The surface covered by this nanobody was a largely nonpolar patch of helices and loops, rich in glycine, alanine and leucine, with polar side chains around it. It belonged to 2-dehydro-3-deoxy-D-gluconate 5-dehydrogenase from the sponge Geodia barretti. All the structures and binding effects here came from computation, not from experiment.

The target sequence: MSNSNGDMFDLTGRVALVTGGNGGLGLGMALGLANAGADIAIAARNADKNAAAVSAIEATGRRAFAIPTDVTSDSDIDDMASRAIAHFGHVDILINNAGATVRKAPEDTTAAEWDNVLDVNLRAAFLSCRAIHPHFKAQGGGKIISIGSMFSIFGGGGSGVPYSSSKGGIVQLAKSFAVAWAGDNIQSNAILPGWFMTELTQAIPESQPERYDLINKRIPMGRWGTPTSFRARRYSWPVARRTT

The starting nanobody: EVQLLESGGGLVQPGGSLRLSCAASGRTDSILLMGWFRQAPGKGREFVATIDWRGGSTYYGDSVKGRFTISRDNSKNTAYLQMNSLRAEDTAVYYCAAAEFFTKYVAIPLVYDYWGQGTQVTVSS

Predicted structure:
Amino acid sequence: MSNSNGDMFDLTGRVALVTGGNGGLGLGMALGLANAGADIAIAARNADKNAAAVSAIEATGRRAFAIPTDVTSDSDIDDMASRAIAHFGHVDILINNAGATVRKAPEDTTAAEWDNVLDVNLRAAFLSCRAIHPHFKAQGGGKIISIGSMFSIFGGGGSGVPYSSSKGGIVQLAKSFAVAWAGDNIQSNAILPGWFMTELTQAIPESQPERYDLINKRIPMGRWGTPTSFRARRYSWPVARRTT
Amino acid sequence: EVQLLESGGGLVQPGGSLRLSCAASGRTDSILLMGWFRQAPGKGREFVATIDWRGGSTYYGDSVKGRFTISRDNSKNTAYLQMNSLRAEDTAVYYCAAAEFFTKYVAIPLVYDYWGQGTQVTVSS
Repeated sequence: MSNSNGDMFDLTGRVALVTGGNGGLGLGMALGLANAGADIAIAARNADKNAAAVSAIEATGRRAFAIPTDVTSDSDIDDMASRAIAHFGHVDILINNAGATVRKAPEDTTAAEWDNVLDVNLRAAFLSCRAIHPHFKAQGGGKIISIGSMFSIFGGGGSGVPYSSSKGGIVQLAKSFAVAWAGDNIQSNAILPGWFMTELTQAIPESQPERYDLINKRIPMGRWGTPTSFRARRYSWPVARRTT
Repeated sequence: EVQLLESGGGLVQPGGSLRLSCAASGRTDSILLMGWFRQAPGKGREFVATIDWRGGSTYYGDSVKGRFTISRDNSKNTAYLQMNSLRAEDTAVYYCAAAEFFTKYVAIPLVYDYWGQGTQVTVSS
């Protein structure tokens, strides 16, 4: 570790498993984690996007492994966990990022469309956490980061009722696992995109490592504040001793 | 969801200028990055420019630095690409792209969630 670099977020030797990690926000997070030193497993359905995402992650100098995964399949979720562990020998961080939405008026949204959104966004996160738990417990800890939304707190507008419901559930899921698994040294947090993404996806590469926060050690678990405080400001994490 | 519509492409002589527009509609208040990629025949998508939608910071591909300028008008949910000193190698379909999150990995097409249909820019005498 270099003394001249100051404090950088360092994940050297860690492995992160990212659901939905082959594009969009998931790939941005995977790249940020890789640039901080982590090796990456991505779990997603599309083989071509998986291959391209692996290439992008490997360009950081880290190892990457893609696992074809449909998160609505219980066996795929179990296979995802076991295959990531088998490939790297361990997993330290689980990112629950896979997501879906249905952009219809609520009166036009079918029960099947509702079920699918909840299955992808909420049920899959629960099952993924359950699947990785024996491994985290056996190795003496682990981290779970579940990706919420601004609508986890404020109740989304028109076209996003199943999505907003599922993302409200994600926040409670993260809090509940934090309580249930504290004795196993497993941390569980929810992150709202747009409020944490600069700190998670920005490795400190070229010019300015400012506003880089230590996300995993001291970020308050489930401390989203009151709904009013989250509505009133965009949240940014200070780095040092984790002021909230 | 977000829809992106490019305009302003066309035929231009070498050394000339062209201004592209990308109008966003739909859930535009969720956009945090908006930018441009281009694709010449037989090639992959090349990063051109991106703007941090709220912060205003701009990012450029090496081949266009100093010649192209990206800007935004938040009131119209529109990004602009001013292209000056155009060269034959700038001939491509230009695609607008947007993401609902900020990332410094702006040059990687896979991190963008929304894409326009593209507008043709042709630089020839």

We number each chain sequentially, without an antibody numbering scheme. Substitutions were always in the nanobody, each mutant building on the best design so far. At the start, most contacts came from its third binding loop, CDR3, which lay across the target's Gly24, Leu25, Leu27 and Leu31.

## Mutant 1: R27P/L32Y/V111L

In CDR1, Arg27 sat near the like charge of target Arg103, and Leu32 had no steady partner. In CDR3, Val111 rested on target Leu27. Predicted binding was about the same, so we kept the starting design.

Pro27 made no lasting contact, Tyr32 grazed target Gly194, and Leu111 reached both Leu27 and Leu31 of the target. The pose shifted and the nanobody's Tyr105 left target Gly32, so gains and losses may have cancelled.

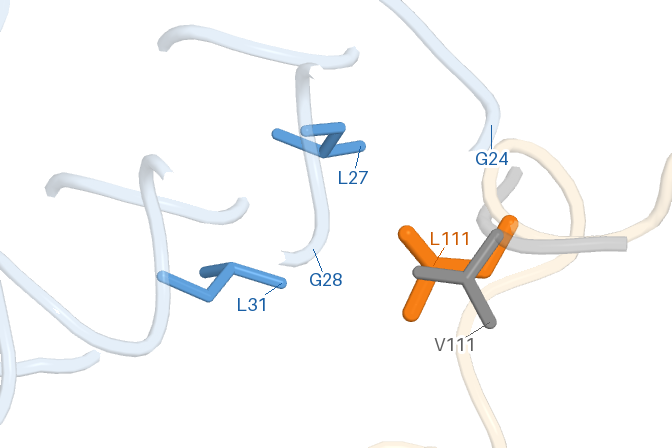
V111L near target Leu27 and Leu31, with the old side chain gray, the new one orange and target residues blue. Here and below, any dashes link polar atoms that lie close in one sampled model; the text counts only contacts that most of the models share.

## Mutant 2: F101W/T103S/L110Y

Within CDR3, Phe101 lay against target Gly24 and Leu25, and Thr103 skimmed Gly28. Leu110 touched the target's Leu27 and Ala52 and formed a backbone-to-backbone hydrogen bond with Gly24.

Predicted binding was far weaker, and the model could not place the nanobody reliably. Two larger aromatics may have crowded the surface, though no single substitution can be blamed.

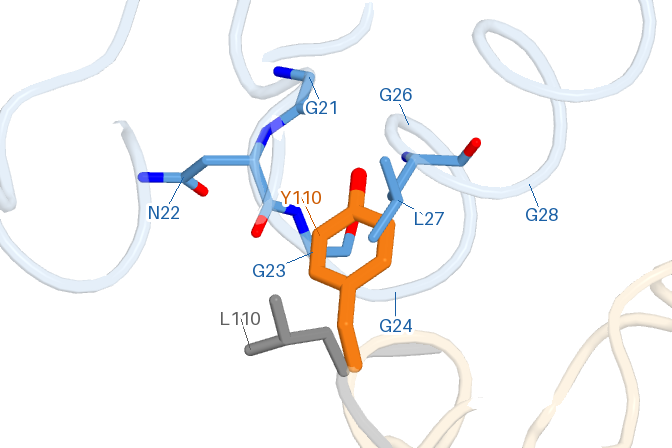
L110Y laid onto the earlier pose, near target Gly24 and Leu27.

## Mutant 3: R54H/I108Y/L110M

Arg54 in CDR2 had no regular partner, while in CDR3 Ile108 covered target Leu31 and Leu110 lay on Leu27 and Ala52. Together, these substitutions were expected to hurt.

The pose became uncertain. Replacing two branched aliphatic side chains may have spoiled the fit to the target's leucines, but the effects were not separated.

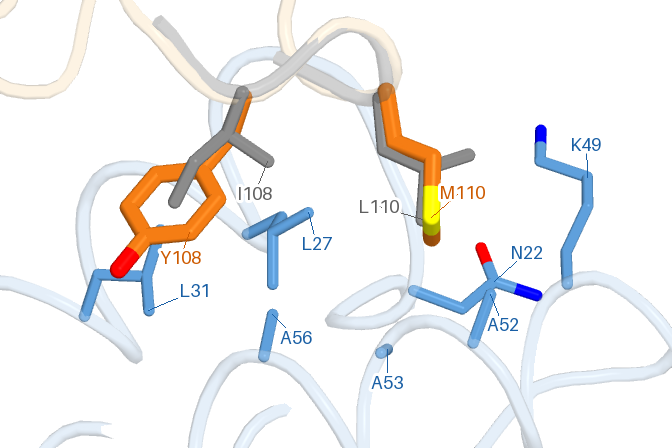
L110M and I108Y with target Leu27, Leu31 and Ala52.

## Mutant 4: L110I

This time Leu110, with its backbone bond to target Gly24 and its side chain on Leu27 and Ala52, changed alone. Predicted binding fell sharply, and no trustworthy pose emerged.

Isoleucine has the same size and a similar hydrophobicity, but it branches closer to the backbone. Shape therefore seemed to matter here, perhaps because that branch disturbed the hydrogen bond.

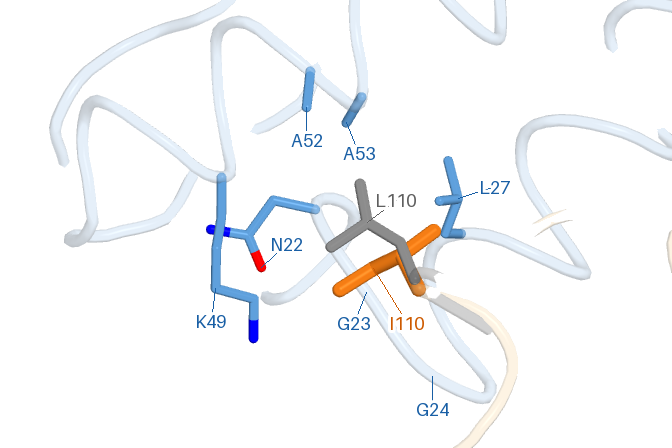
L110I superimposed on the earlier pose, beside target Gly24, Leu27 and Ala52.

## Mutant 5: L32M/F101Q/Y105N

Leu32 had no stable contact, and Phe101 covered target Gly24 and Leu25. Tyr105, also in CDR3, lay along the target's Leu31, Gly32 and Asn35, hydrogen bonding to the backbone of Leu31.

The combination was expected to hurt badly and gave no dependable pose. Trading two rings for small amides probably removed much of the buried nonpolar surface.

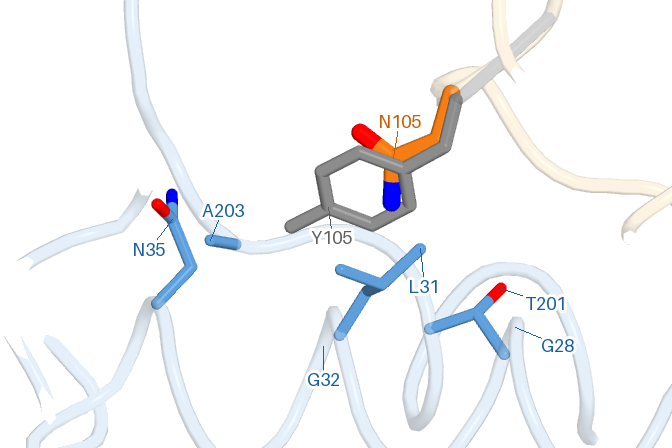
Y105N placed on the earlier pose, near target Leu31, Gly32 and Asn35.

## Mutant 6: F101G

Here the ring of Phe101, which sat on target Gly24 and Leu25, was removed outright. The result was much weaker predicted binding, with no convincing placement.

A target glycine leaves its backbone exposed for a flat ring to cover. Losing that cover, and making CDR3 more flexible, could both have contributed.

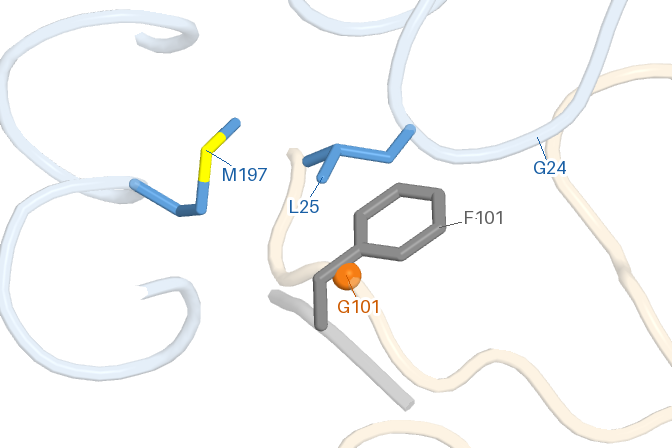
F101G overlaid on the earlier pose, with target Gly24, Leu25 and Met197.

## Mutant 7: V111N

Val111, which leaned on target Leu27, became an amide of similar size. This was expected to hurt a great deal, and the pose was left unresolved.

A leucine side chain offers an amide no hydrogen bonds, so burying asparagine against it was probably costly.

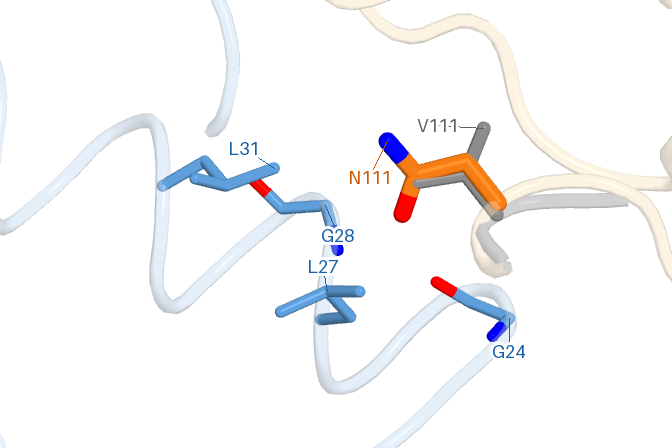
V111N laid onto the earlier pose, facing target Leu27 and Leu31.

## Mutant 8: R54N/F102N/Y105W

Neither Arg54 nor CDR3's Phe102 had a steady partner. Tyr105 touched target Leu31, Gly32 and Asn35 and bonded to the Leu31 backbone. Predicted binding was stronger, and this became the best design so far, with all three substitutions carried forward.

Asn54 stayed unengaged, but Asn102 made a backbone hydrogen bond to target Thr201 and another hydrogen bond to Gln202. Trp105 lay on target Leu31 and Asn35 without the tyrosine's bond, and the nanobody's Arg27 now pressed against target Arg103. Engaging a second helix plausibly helped, although the credit cannot be divided.

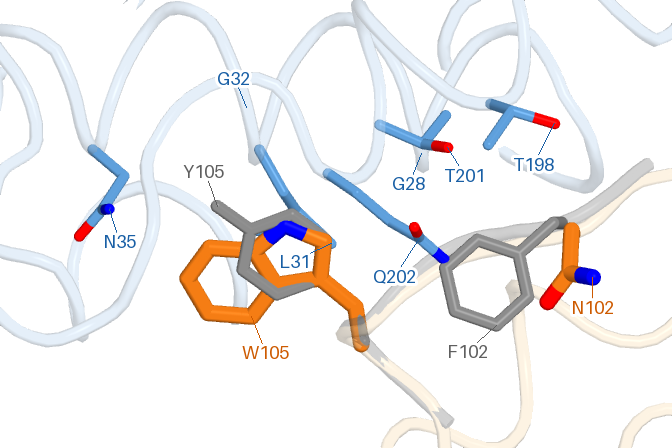
Y105W and F102N with target Leu31, Asn35, Thr201 and Gln202.

## Mutant 9: G55S

Gly55 in CDR2 had no persistent contact with the target. With serine there, predicted binding was essentially unchanged, and we kept glycine.

Ser55 found no partner either. Elsewhere, the nanobody's Arg27 and Lys104 lost their contacts with target Arg103 and Gln202, respectively, which suggested that these counted for little.

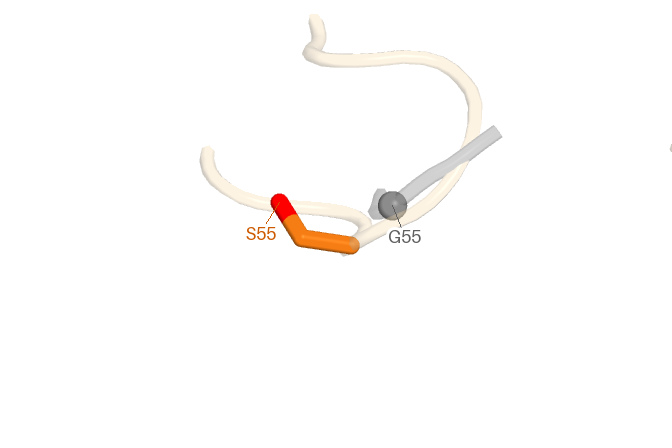
G55S, with no target residue close enough to draw.

## Mutant 10: K104S

Lys104 in CDR3 now rested against target Gln202. Shortening it to serine was expected neither to help nor to hurt, so lysine stayed.

Ser104 held no steady contact, and the nanobody's Asn102 lost its backbone bond to target Thr201. The lysine was apparently dispensable.

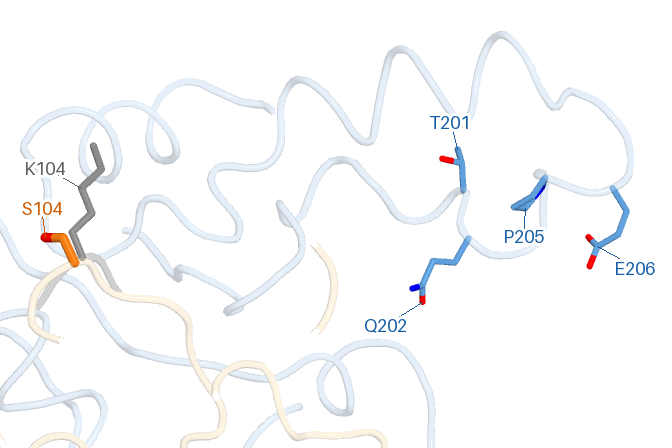
K104S near target Thr201, Gln202 and Glu206.

## Mutant 11: D113G

Asp113, late in CDR3, only brushed target Gly24. With glycine in its place, predicted binding was far weaker and the nanobody had no reliable pose.

So light a contact does not explain the loss. The aspartate may have supported the loop's shape, or glycine may have loosened it.

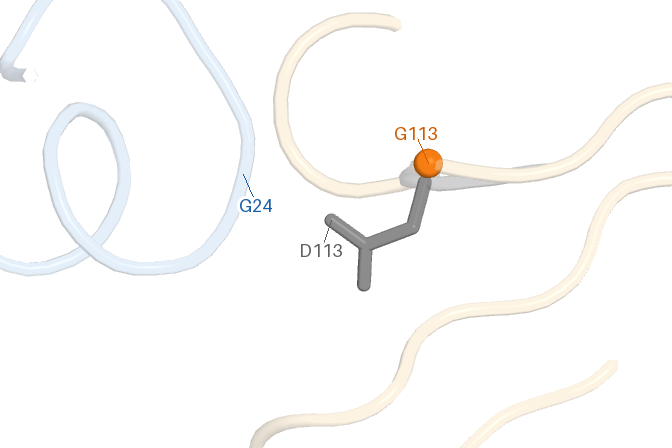
D113G superimposed on the earlier pose, next to target Gly24.

## Mutant 12: N102I

Asn102 had a backbone hydrogen bond to target Thr201 and a second bond to Gln202. Isoleucine was expected to help, and it was carried forward in the new best design so far.

The backbone bond survived, the bond to Gln202 disappeared, and the pose shifted, with the nanobody's Lys104 also slipping from target Gln202. The contacts alone do not explain the gain. Perhaps a compact, branched side chain steadied the loop better than asparagine, a role the earlier phenylalanine may not have filled either.

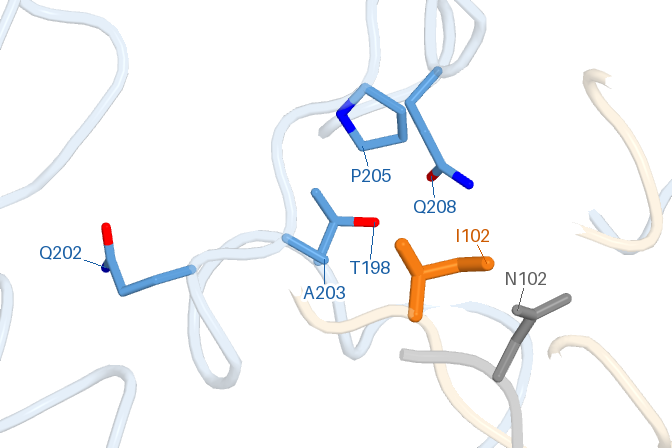
N102I beside target Thr198, Gln202 and Ala203.

## Mutant 13: V111N

Val111 still sat on target Leu27, and asparagine was now tried in the updated design. Once again predicted binding dropped steeply, without a credible pose.

The accumulated substitutions apparently did not offset the cost of a polar group against that leucine.

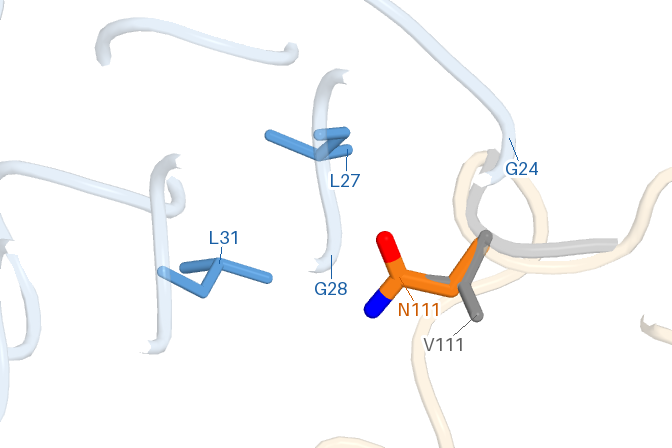
V111N overlaid on the earlier pose, near target Gly24 and Leu27.

## Mutant 14: D29F/L32P/K104L

In CDR1, Asp29 had a backbone hydrogen bond to target Arg234, and Leu32 just reached Gly194. Lys104 grazed the target's Asn35 and Gln202. The three substitutions were expected to hurt severely.

The pose moved, and neither Phe29 nor Pro32 kept a contact, although Leu104 settled on target Gln202. Proline restricts the backbone and may have distorted CDR1.

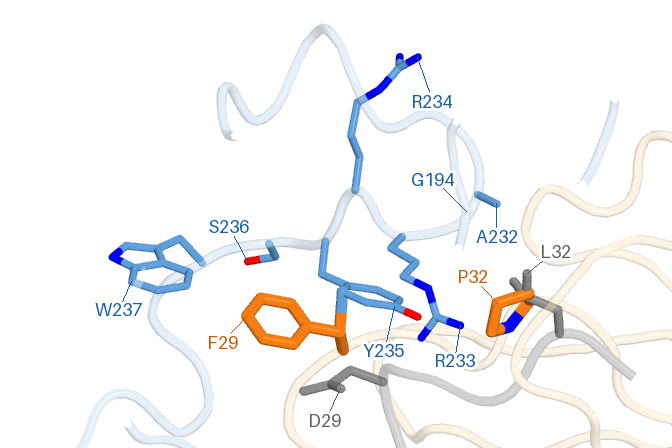
D29F and L32P near target Gly194, Arg234 and Trp237.

## Mutant 15: D29F

Asp29, with its backbone bond to target Arg234, was then replaced alone. Predicted binding was weaker, though by less than in the triple mutant.

The pose shifted and Phe29 found no steady partner. A small acidic residue probably suited this arginine-rich stretch better than a bulky ring. The other two substitutions presumably accounted for the triple mutant's extra loss.

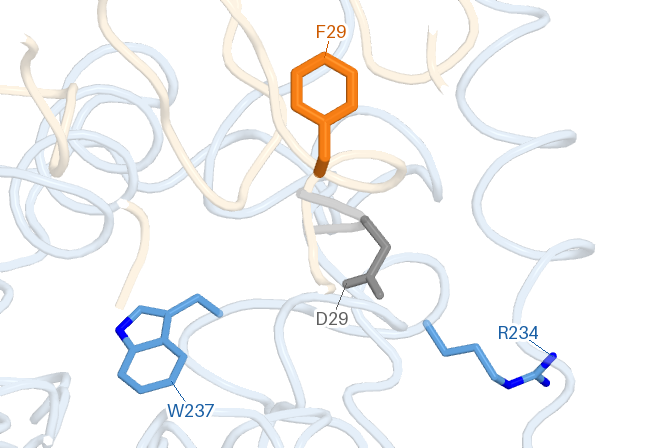
D29F with target Arg234 and Trp237.

## Mutant 16: V111I

Val111, the partner of target Leu27, gained one carbon. Predicted binding was stronger, and this mutant became the best design so far.

Ile111 stayed on target Leu27, the pose adjusted, and the nanobody's Thr103 gained a hydrogen bond to the backbone of target Thr201. Isoleucine probably filled the space better while keeping valine's branching. That fits the losses with asparagine, while leucine, neutral in the first mutant, was never tested alone.

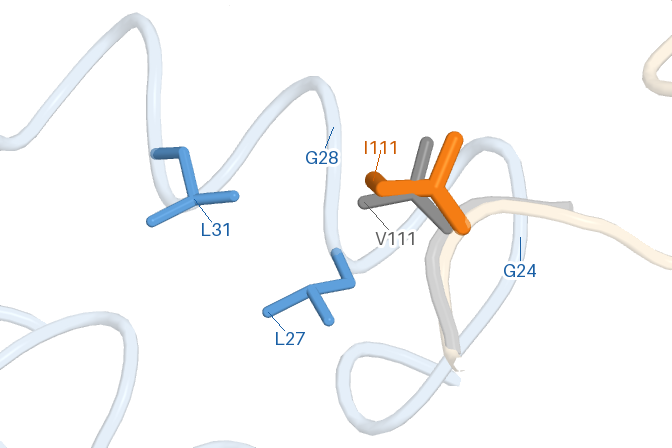
V111I against target Leu27, with Gly24, Gly28 and Leu31 nearby.

## Mutant 17: R27Q

By now the nanobody's Arg27 made only glancing contact with target Ser159. Glutamine left predicted binding about level and was not kept.

Gln27 hydrogen bonded to target Ser159, while the nanobody's Trp105 lost contact with target Gln202. An exposed hydrogen bond competes with water, so it may have added little.

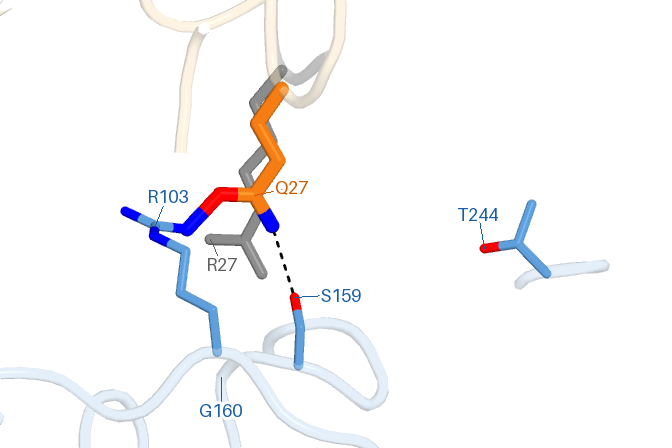
R27Q near target Arg103 and Ser159.

## What the target wants

The best design overall was mutant 16, carrying R54N/F102I/Y105W/V111I. Its predicted binding was far stronger than the starting design's, and its interface was modelled with confidence.

The final nanobody: EVQLLESGGGLVQPGGSLRLSCAASGRTDSILLMGWFRQAPGKGREFVATIDWNGGSTYYGDSVKGRFTISRDNSKNTAYLQMNSLRAEDTAVYYCAAAEFITKWVAIPLIYDYWGQGTQVTVSS

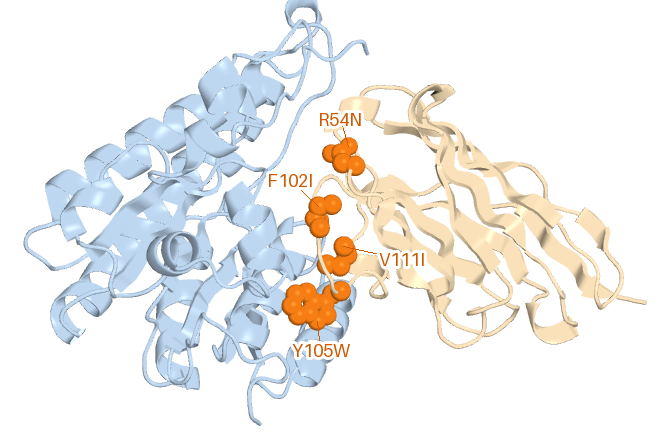
The final complex, with the target pale blue, the nanobody pale orange and side chains that differ from the start as orange spheres.

The predictions favored a hydrophobic CDR3 of closely matched shape. They favored phenylalanine at 101, over target Gly24, Leu25, Gly28 and Thr201, and leucine at 110, bonded to the Gly24 backbone and touching Leu27, Lys49, Ala52 and Ala53. Isoleucine suited position 111, on target Leu27. Target Leu31 was covered by Ile108 and by a large aromatic at 105, though neither position was tested alone.

At the second helix, the favored design had the nanobody's Ile102 against target Thr198 and Gln202, with both Ile102 and Thr103 hydrogen bonding to Thr201. Its framework residue Glu1 added a salt bridge to target Arg103, which was never probed. Nanobody positions 27, 55 and 104 tolerated the single substitutions tried.

The predictions argued against removing the ring at 101, moving the branch at 110, putting a polar amide at 111, or replacing Asp29 with phenylalanine or Asp113 with glycine. They favored well-fitted nonpolar side chains, held in place by backbone hydrogen bonds.